# Fitting a helical minibinder to NusA

The site on the target, the probable transcription termination protein NusA from the DPANN group, poses a mixed chemical problem. Leucines and a valine form a greasy patch across helical segments, with charged and polar side chains around them. A binder must displace water from the patch without stranding those polar groups.

Target sequence, possibly a single domain of the protein: MTKIKYDTNLIKLISLFETLTRAKVKDCIDSNILMFVVKQGEIGKAIGKKGSNIKRIENVLKRKIKIVEFDDDIEIFVKNLISPLKVENITKEDDTIIISDANNQTKGKLKGRDSQNIKEYKKIVSRYFDIEDIVVK

Starting minibinder, 68 residues: SVPEKYDELIEMLTEETMNAKDPELRQKFLDLLFAVIQARMTIDFNPDPEKTFKILYKKYQELMKKVN

Predicted complex (target, then binder):
């Protein structure tokens, strides 16, 4: 579980990110959005004062990026992953992560069209944690 | 020092990449930025990092001739 293979492009992106921010990267995922998962404790360096590091990287690449702080506590990691969405509760029951919120608009945003967002969250979380499913209630 | 020279070039290339209005020139700055970052990260394994720096800096100077 601890080794993910990167192509040359991802290695370059990780190197650029670490050089410009001084933050240690755990993972880089280039999909609908370019996501950097930074090691626990590194989020402040990664973002920079008033988001200055995010802005520099986005301007260099001409791409929007998302920075997510890794946490060994899966509930905290999921909270970080779905940011800026805020939900009432995140719990792990058996091998299923349950995200609970009474607001239907929030639940809709979590799931996305055709459940694409929640499927993507499951893929990302499964890179680091052994889970069967993520459900929205 | 030689590592400091690389760090300065990285900052200059970052600024030029951000500011370039021509997409083709921007890509050339970005490609050079990646090359300088890699050279900086492997500097301890380079028997002549000063020579490598001079080559990279000359490429930077050539690109700067194209900036308006």
């Amino acid at each position: 579980m601890t080794k993910i293979k990167y192509d040359t492009n991802l290695i370059k992106l990780i190197s650029l990110f670490e050089t410009l921010t001084r933050a240690k990267v755990k993972d880089c995922i280039d999909s609908n959005i370019l996501m950097f998962v930074v090691k626990q404790g590194e989020i402040g360096k990664a973002i920079g004062k008033k988001g200055s590091n995010i802005k520099r990287i986005e301007n260099v690449l001409k791409r929007k990026i998302k920075i997510v702080e890794f946490d060994d506590d899966i509930e905290i990691f999921v909270k970080n992953l779905i940011s800026p969405l805020k939900v009432e509760n995140i719990t792990k029951e058996d091998d299923t992560i349950i995200i609970s919120d009474a607001n239907n608009q929030t639940k809709g945003k979590l799931k996305g069209r055709d459940s694409q967002n929640i499927k993507e969250y499951k893929k990302i979380v499964s890179r680091y944690f052994d889970i069967e499913d993520i459900v929205v209630k | 020092s030689v590592p400091e020279k690389y760090d300065e070039l990285i900052e200059m290339l970052t600024e030029e990449t951000m500011n370039a209005k021509d997409p083709e020139l921007r890509q050339k700055f970005l490609d050079l930025l990646f090359a300088v970052i890699q050279a900086r990260m492997t500097i301890d394994f380079n028997p002549d990092p000063e020579k490598t720096f001079k080559i990279l800096y000359k490429k930077y100077q050539e690109l700067m001739k194209k900036v308006n």

Every structure and outcome here is computed, and nothing is measured at the bench. Each step is compared with the baseline, the best design so far, and its replacements carry forward only if it comes out ahead. All replacements are in the binder.

## Helix 1 and the middle of helix 2

Step 1 makes I10→Y/E11→S in helix 1 and comes out behind in the prediction. In the starting design, I10 rests on target T19 and E11 forms a salt bridge with target R56. The variant has no reliable bound arrangement, and the added bulk cannot be separated from the lost charge as a cause.

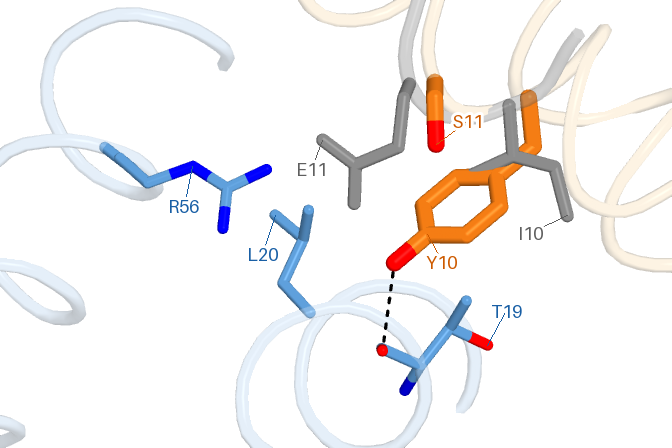
I10→Y/E11→S near target T19, L20 and R56, with old side chains gray, new ones orange and target residues blue. Each close-up shows one of several predicted models, with close polar atoms joined by dashes; some don't hold up in repeat predictions, and the text doesn't count them.

Step 2, D31→N in helix 2, outperforms the baseline in silico and is kept. Neither side chain holds a steady contact with the target, and elsewhere binder M18 loses touch with target R56. The contacts do not explain the gain.

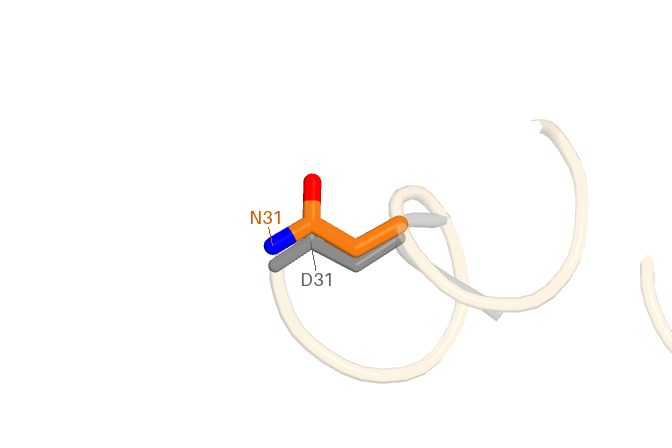
D31→N, with no target residue near enough to draw.

Step 3 tries F34→M in helix 2 and falls far behind in the prediction. F34 lies against target K12 and L16, whereas the methionine variant cannot be placed with confidence. A flexible chain may be a poor substitute for the broad, rigid face of the ring.

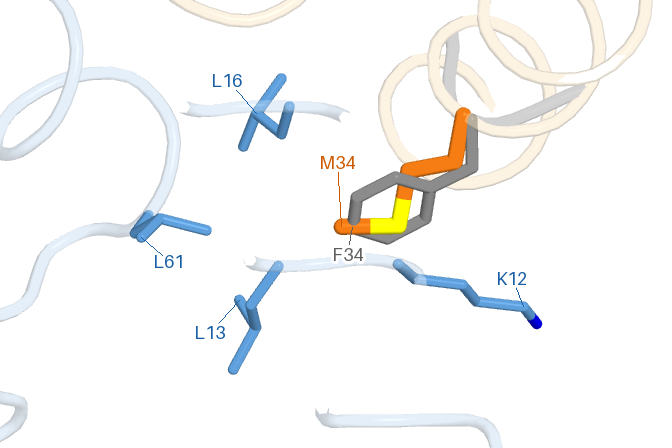
F34→M beside target K12, L13, L16 and L61.

Step 4 combines E11→N/F34→W and underperforms badly in silico. It alters both the salt-bridge partner of target R56 and the ring over target K12 and L16, and no dependable pose emerges. Tryptophan may be too large, but this pair does not isolate it.

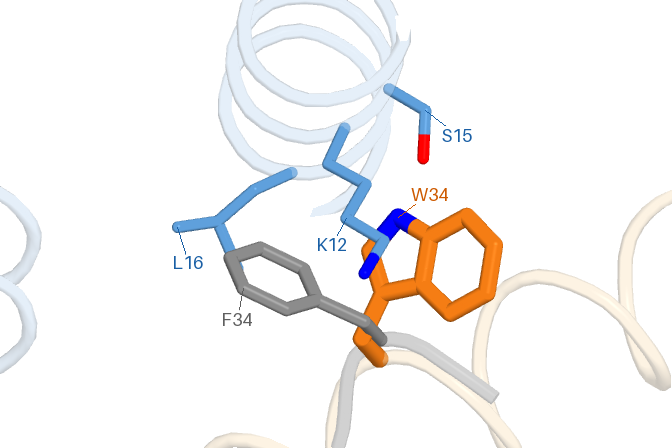
F34→W beside target K12, S15 and L16.

With E11→D, step 5 comes out behind in the prediction. Aspartate keeps the salt bridge to target R56 on a chain one carbon shorter, so the contacts offer no clear reason for the decline.

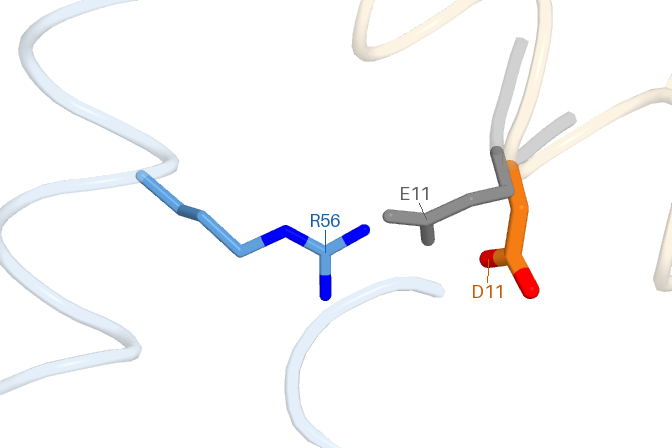
E11→D beside target R56.

## Along helix 2, between target E18 and K62

Step 6, I37→F, lands far behind the baseline in the prediction. I37 nestles among target S15, L16 and T19, and with phenylalanine no convincing complex forms. The ring probably needs more room than this stretch of target helix allows.

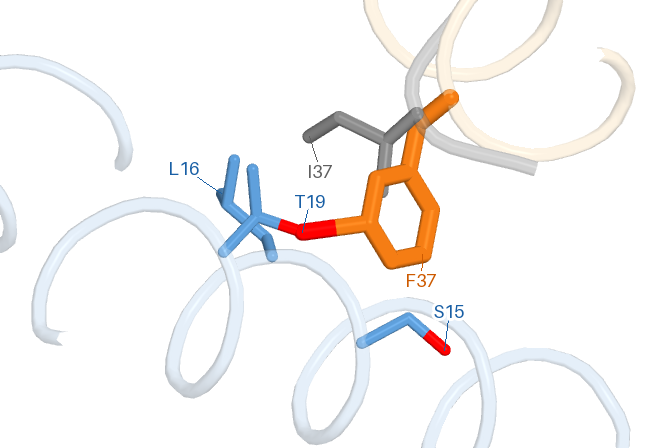
I37→F among target S15, L16 and T19.

Step 7 makes R26→L and underperforms by a wide margin in silico. R26 hydrogen-bonds to the backbone of target V60 and leans on target K62, while the variant's placement is uncertain. A leucine side chain cannot donate a hydrogen bond, which suggests that this polar link helps to position the binder.

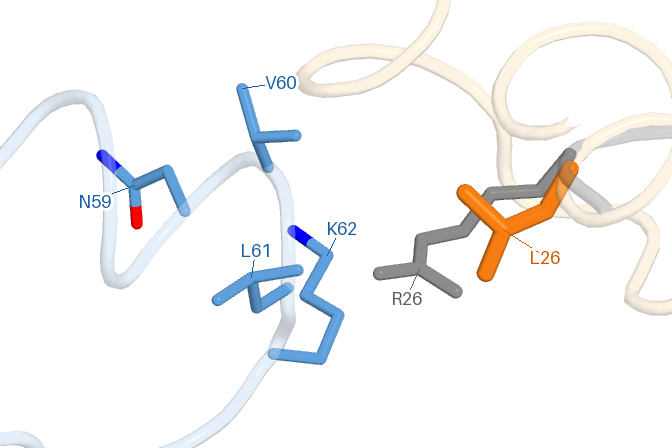
R26→L laid onto the earlier pose, near target N59, V60, L61 and K62.

In step 8, L33→E/I37→A comes out far behind in the prediction. Both original residues cover target L16, with I37 also reaching target S15 and T19, and the variant has no trustworthy pose. A carboxylate beside leucine and a gap left by alanine could each be costly, but their shares are unknown.

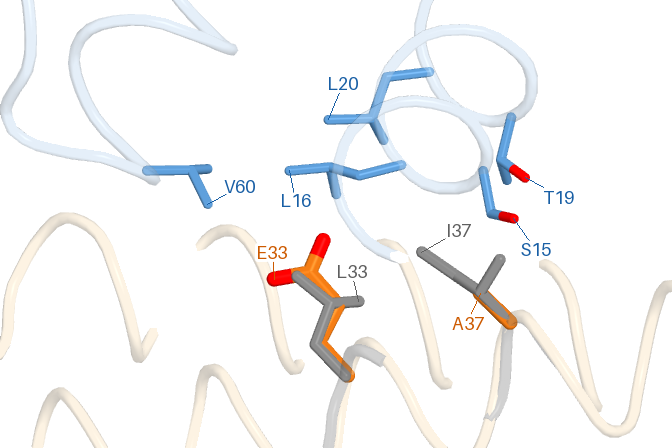
L33→E/I37→A laid onto the earlier pose, near target S15, L16, T19, L20 and V60.

Step 9 tries M41→R and comes out ahead in the prediction, giving a new baseline. Methionine touches target S15, and arginine keeps that contact while adding a salt bridge to target E18. Its long stem seems to do methionine's job as its charged tip reaches the acid at the rim.

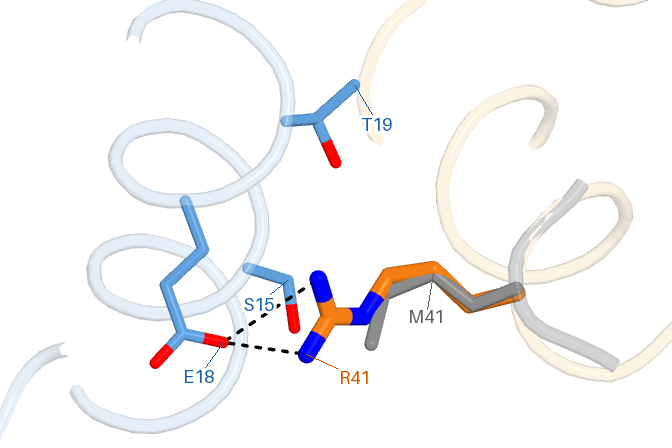
M41→R near target S15, E18 and T19.

Step 10, Q27→E, outperforms the baseline in silico and carries forward. Neither residue engages the target steadily. The only new feature is that the positive charges of binder R26 and target K62 sit close together, which does not explain an improvement. Added negative charge might suit the site's basic residues at a distance, but that is conjecture.

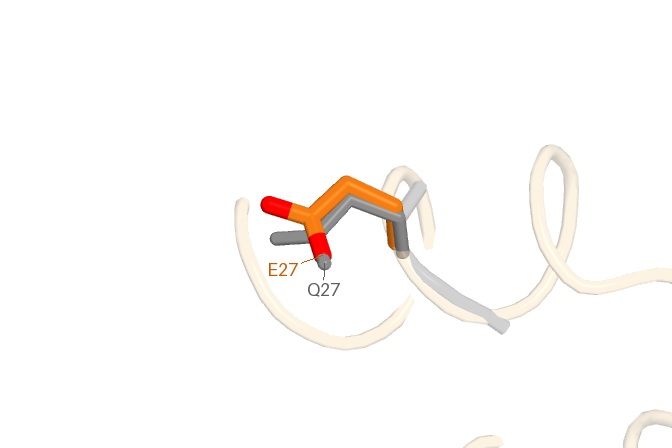
Q27→E, with no target residue within drawing range.

## Around target R56, V60 and T19

Step 11 pairs E11→P/E16→Q in helix 1 and comes out about level in the prediction, so neither is kept. Proline gives up the salt bridge to target R56, and binder position 16 has no lasting contact either way. The close approach of like charges on binder R26 and target K62 also disappears. The bridge therefore looks dispensable here, although offsetting effects are possible.

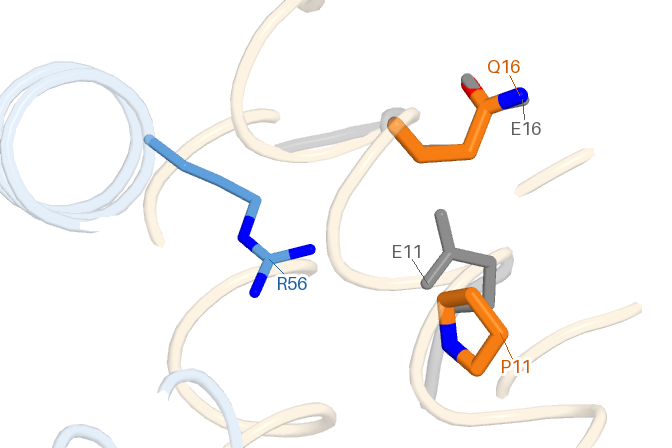
E11→P/E16→Q, shown with target R56.

With T17→M in helix 1, step 12 underperforms severely in silico. Both side chains touch target V60, but neighbouring binder M18 loses its own contact with that valine. The longer chain plausibly crowds the spot and displaces its neighbour.

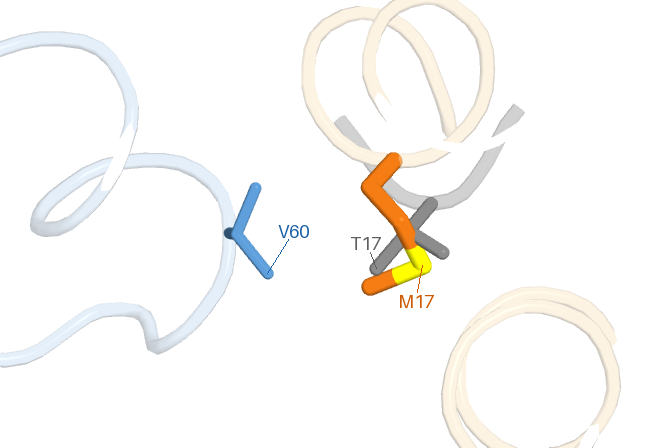
T17→M beside target V60.

Step 13 makes I37→V in helix 2 and roughly ties in the prediction, leaving the baseline unchanged. Valine still meets target S15, L16 and T19. Set against phenylalanine, it suggests that a compact, branched shape matters more than isoleucine's extra carbon.

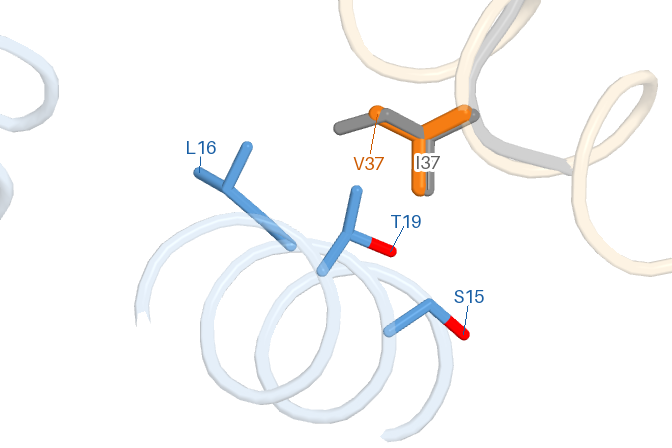
I37→V among target S15, L16 and T19.

Step 14, R26→H/K59→T, comes out ahead in the prediction, and both replacements join the baseline. Histidine keeps the hydrogen bond to the target V60 backbone and the contact with target K62. Being mostly neutral, it avoids setting a positive charge beside that lysine. Binder M18 also gains a backbone hydrogen bond to target K62, and binder L30 settles against target L61. Binder position 59, in helix 3, has no steady contact before or after, so histidine is the likelier contributor, though no variant isolates it.

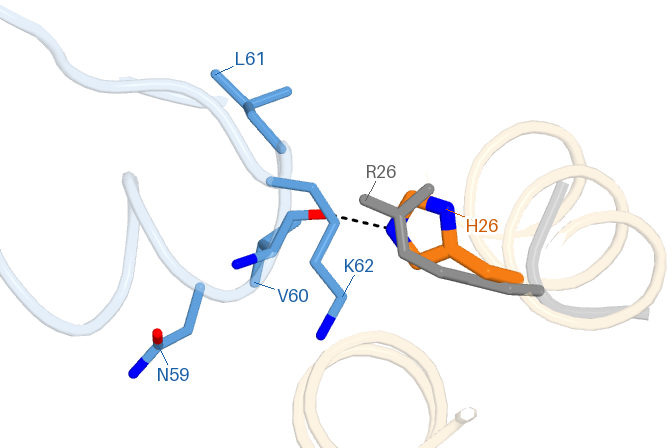
R26→H near target N59, V60, L61 and K62.

Step 15 tries T17→F and drops far behind in the prediction. Threonine fits against target V60, whereas the phenylalanine variant finds no reliable placement. Together with the methionine result, this points to a space too tight for large side chains.

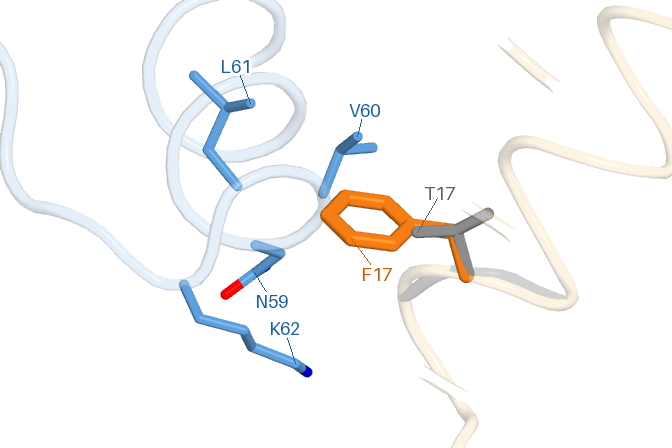
T17→F laid onto the earlier pose, near target N59, V60, L61 and K62.

## Over the target's leucines

In step 16, L30→Y/F34→M in helix 2 underperforms in silico. Tyrosine extends position 30's contact from target L61 to V60 as well, and methionine still touches target K12 and L16. Binder R41 gains a hydrogen bond to target S15, but binder L33 comes off target L16. The new contacts may not repay the disturbed hydrophobic packing, and neither replacement can be singled out.

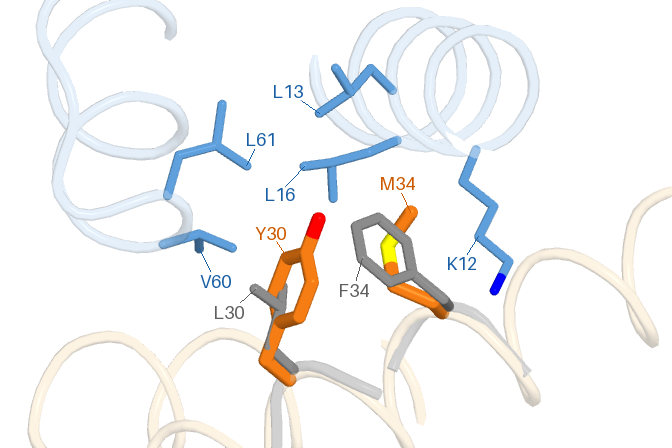
L30→Y/F34→M near target K12, L13, L16, V60 and L61.

Step 17, F34→L, comes out behind in the prediction. Leucine reaches the same target residues as phenylalanine, K12 and L16. As with methionine, hydrophobicity alone appears insufficient, and the flat ring probably fits this surface more closely.

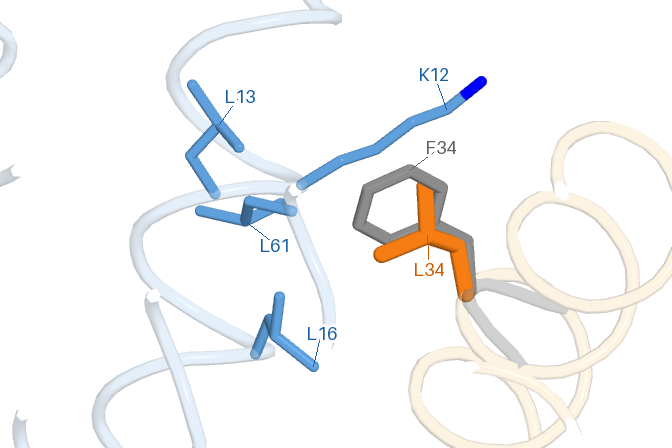
F34→L beside target K12, L13, L16 and L61.

Step 18 makes T14→A in helix 1 and performs on a par with the baseline in silico, so threonine stays. T14 sits against target L20, while alanine only grazes target R56 and V60. The threonine's contact apparently contributes little.

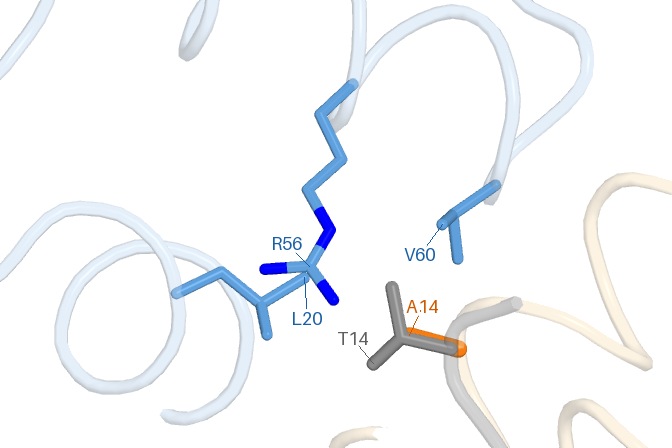
T14→A near target L20, R56 and V60.

With L30→F, step 19 falls far behind in the prediction. The ring keeps leucine's contact with target L61 and adds target V60, but binder F34 loses its hold on target L16. Both aromatic variants at position 30 cost a neighbour its contact with L16, which suggests that bulk here shifts helix 2. The contacts do not settle why this drop exceeds that of step 16.

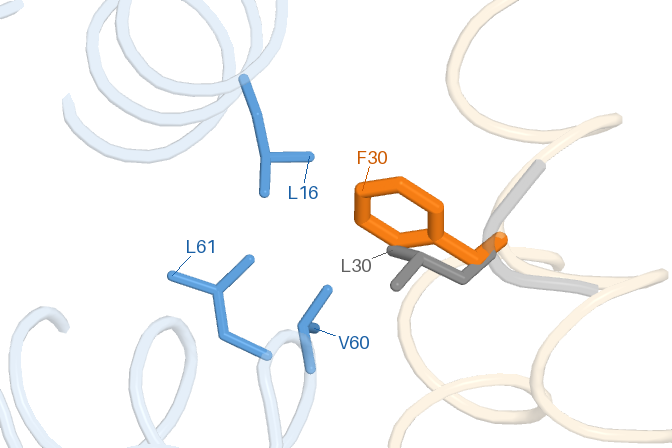
L30→F near target L16, V60 and L61.

## The whole interface

The best design overall is the baseline from step 14, which carries R26→H/Q27→E/D31→N/M41→R/K59→T and comes out far ahead of the start in the prediction. Its interface is modelled with confidence, although real binding is untested.

Final sequence: SVPEKYDELIEMLTEETMNAKDPELHEKFLNLLFAVIQARRTIDFNPDPEKTFKILYKTYQELMKKVN

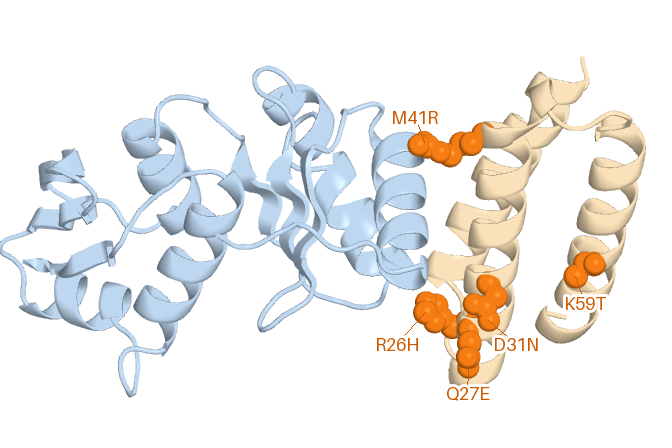
The final complex, with the target pale blue, the binder pale orange and side chains that differ from the start as orange spheres.

The predictions favor a closely sized hydrophobic face on binder helix 2. It uses leucine at 30 against target L61, leucine at 33 against target L16, phenylalanine at 34 over target K12 and L16, and isoleucine or valine at 37 among target S15, L16 and T19. From helix 1, a compact threonine at 17 meets target V60. Binder I10 and M18 extend the modelled surface, though neither is tested alone.

At the edges, the predictions favor polar groups matched to their neighbours. Arginine at 41 pairs with target E18, and position 26 appears to need a hydrogen-bond donor for the target V60 backbone, perhaps best uncharged beside target K62. Away from direct contact, binder E27 and N31 help for unclear reasons. Position 14 tolerates alanine, and the salt bridge from position 11 appears optional, even though aspartate there underperforms.

The changes to avoid, according to the predictions, are large side chains at 17, aromatic rings at 30 or 37, leucine or methionine in place of the ring at 34, and a purely greasy residue at 26. Putting a charge at 33 while shrinking 37 to alanine is also strongly disfavored.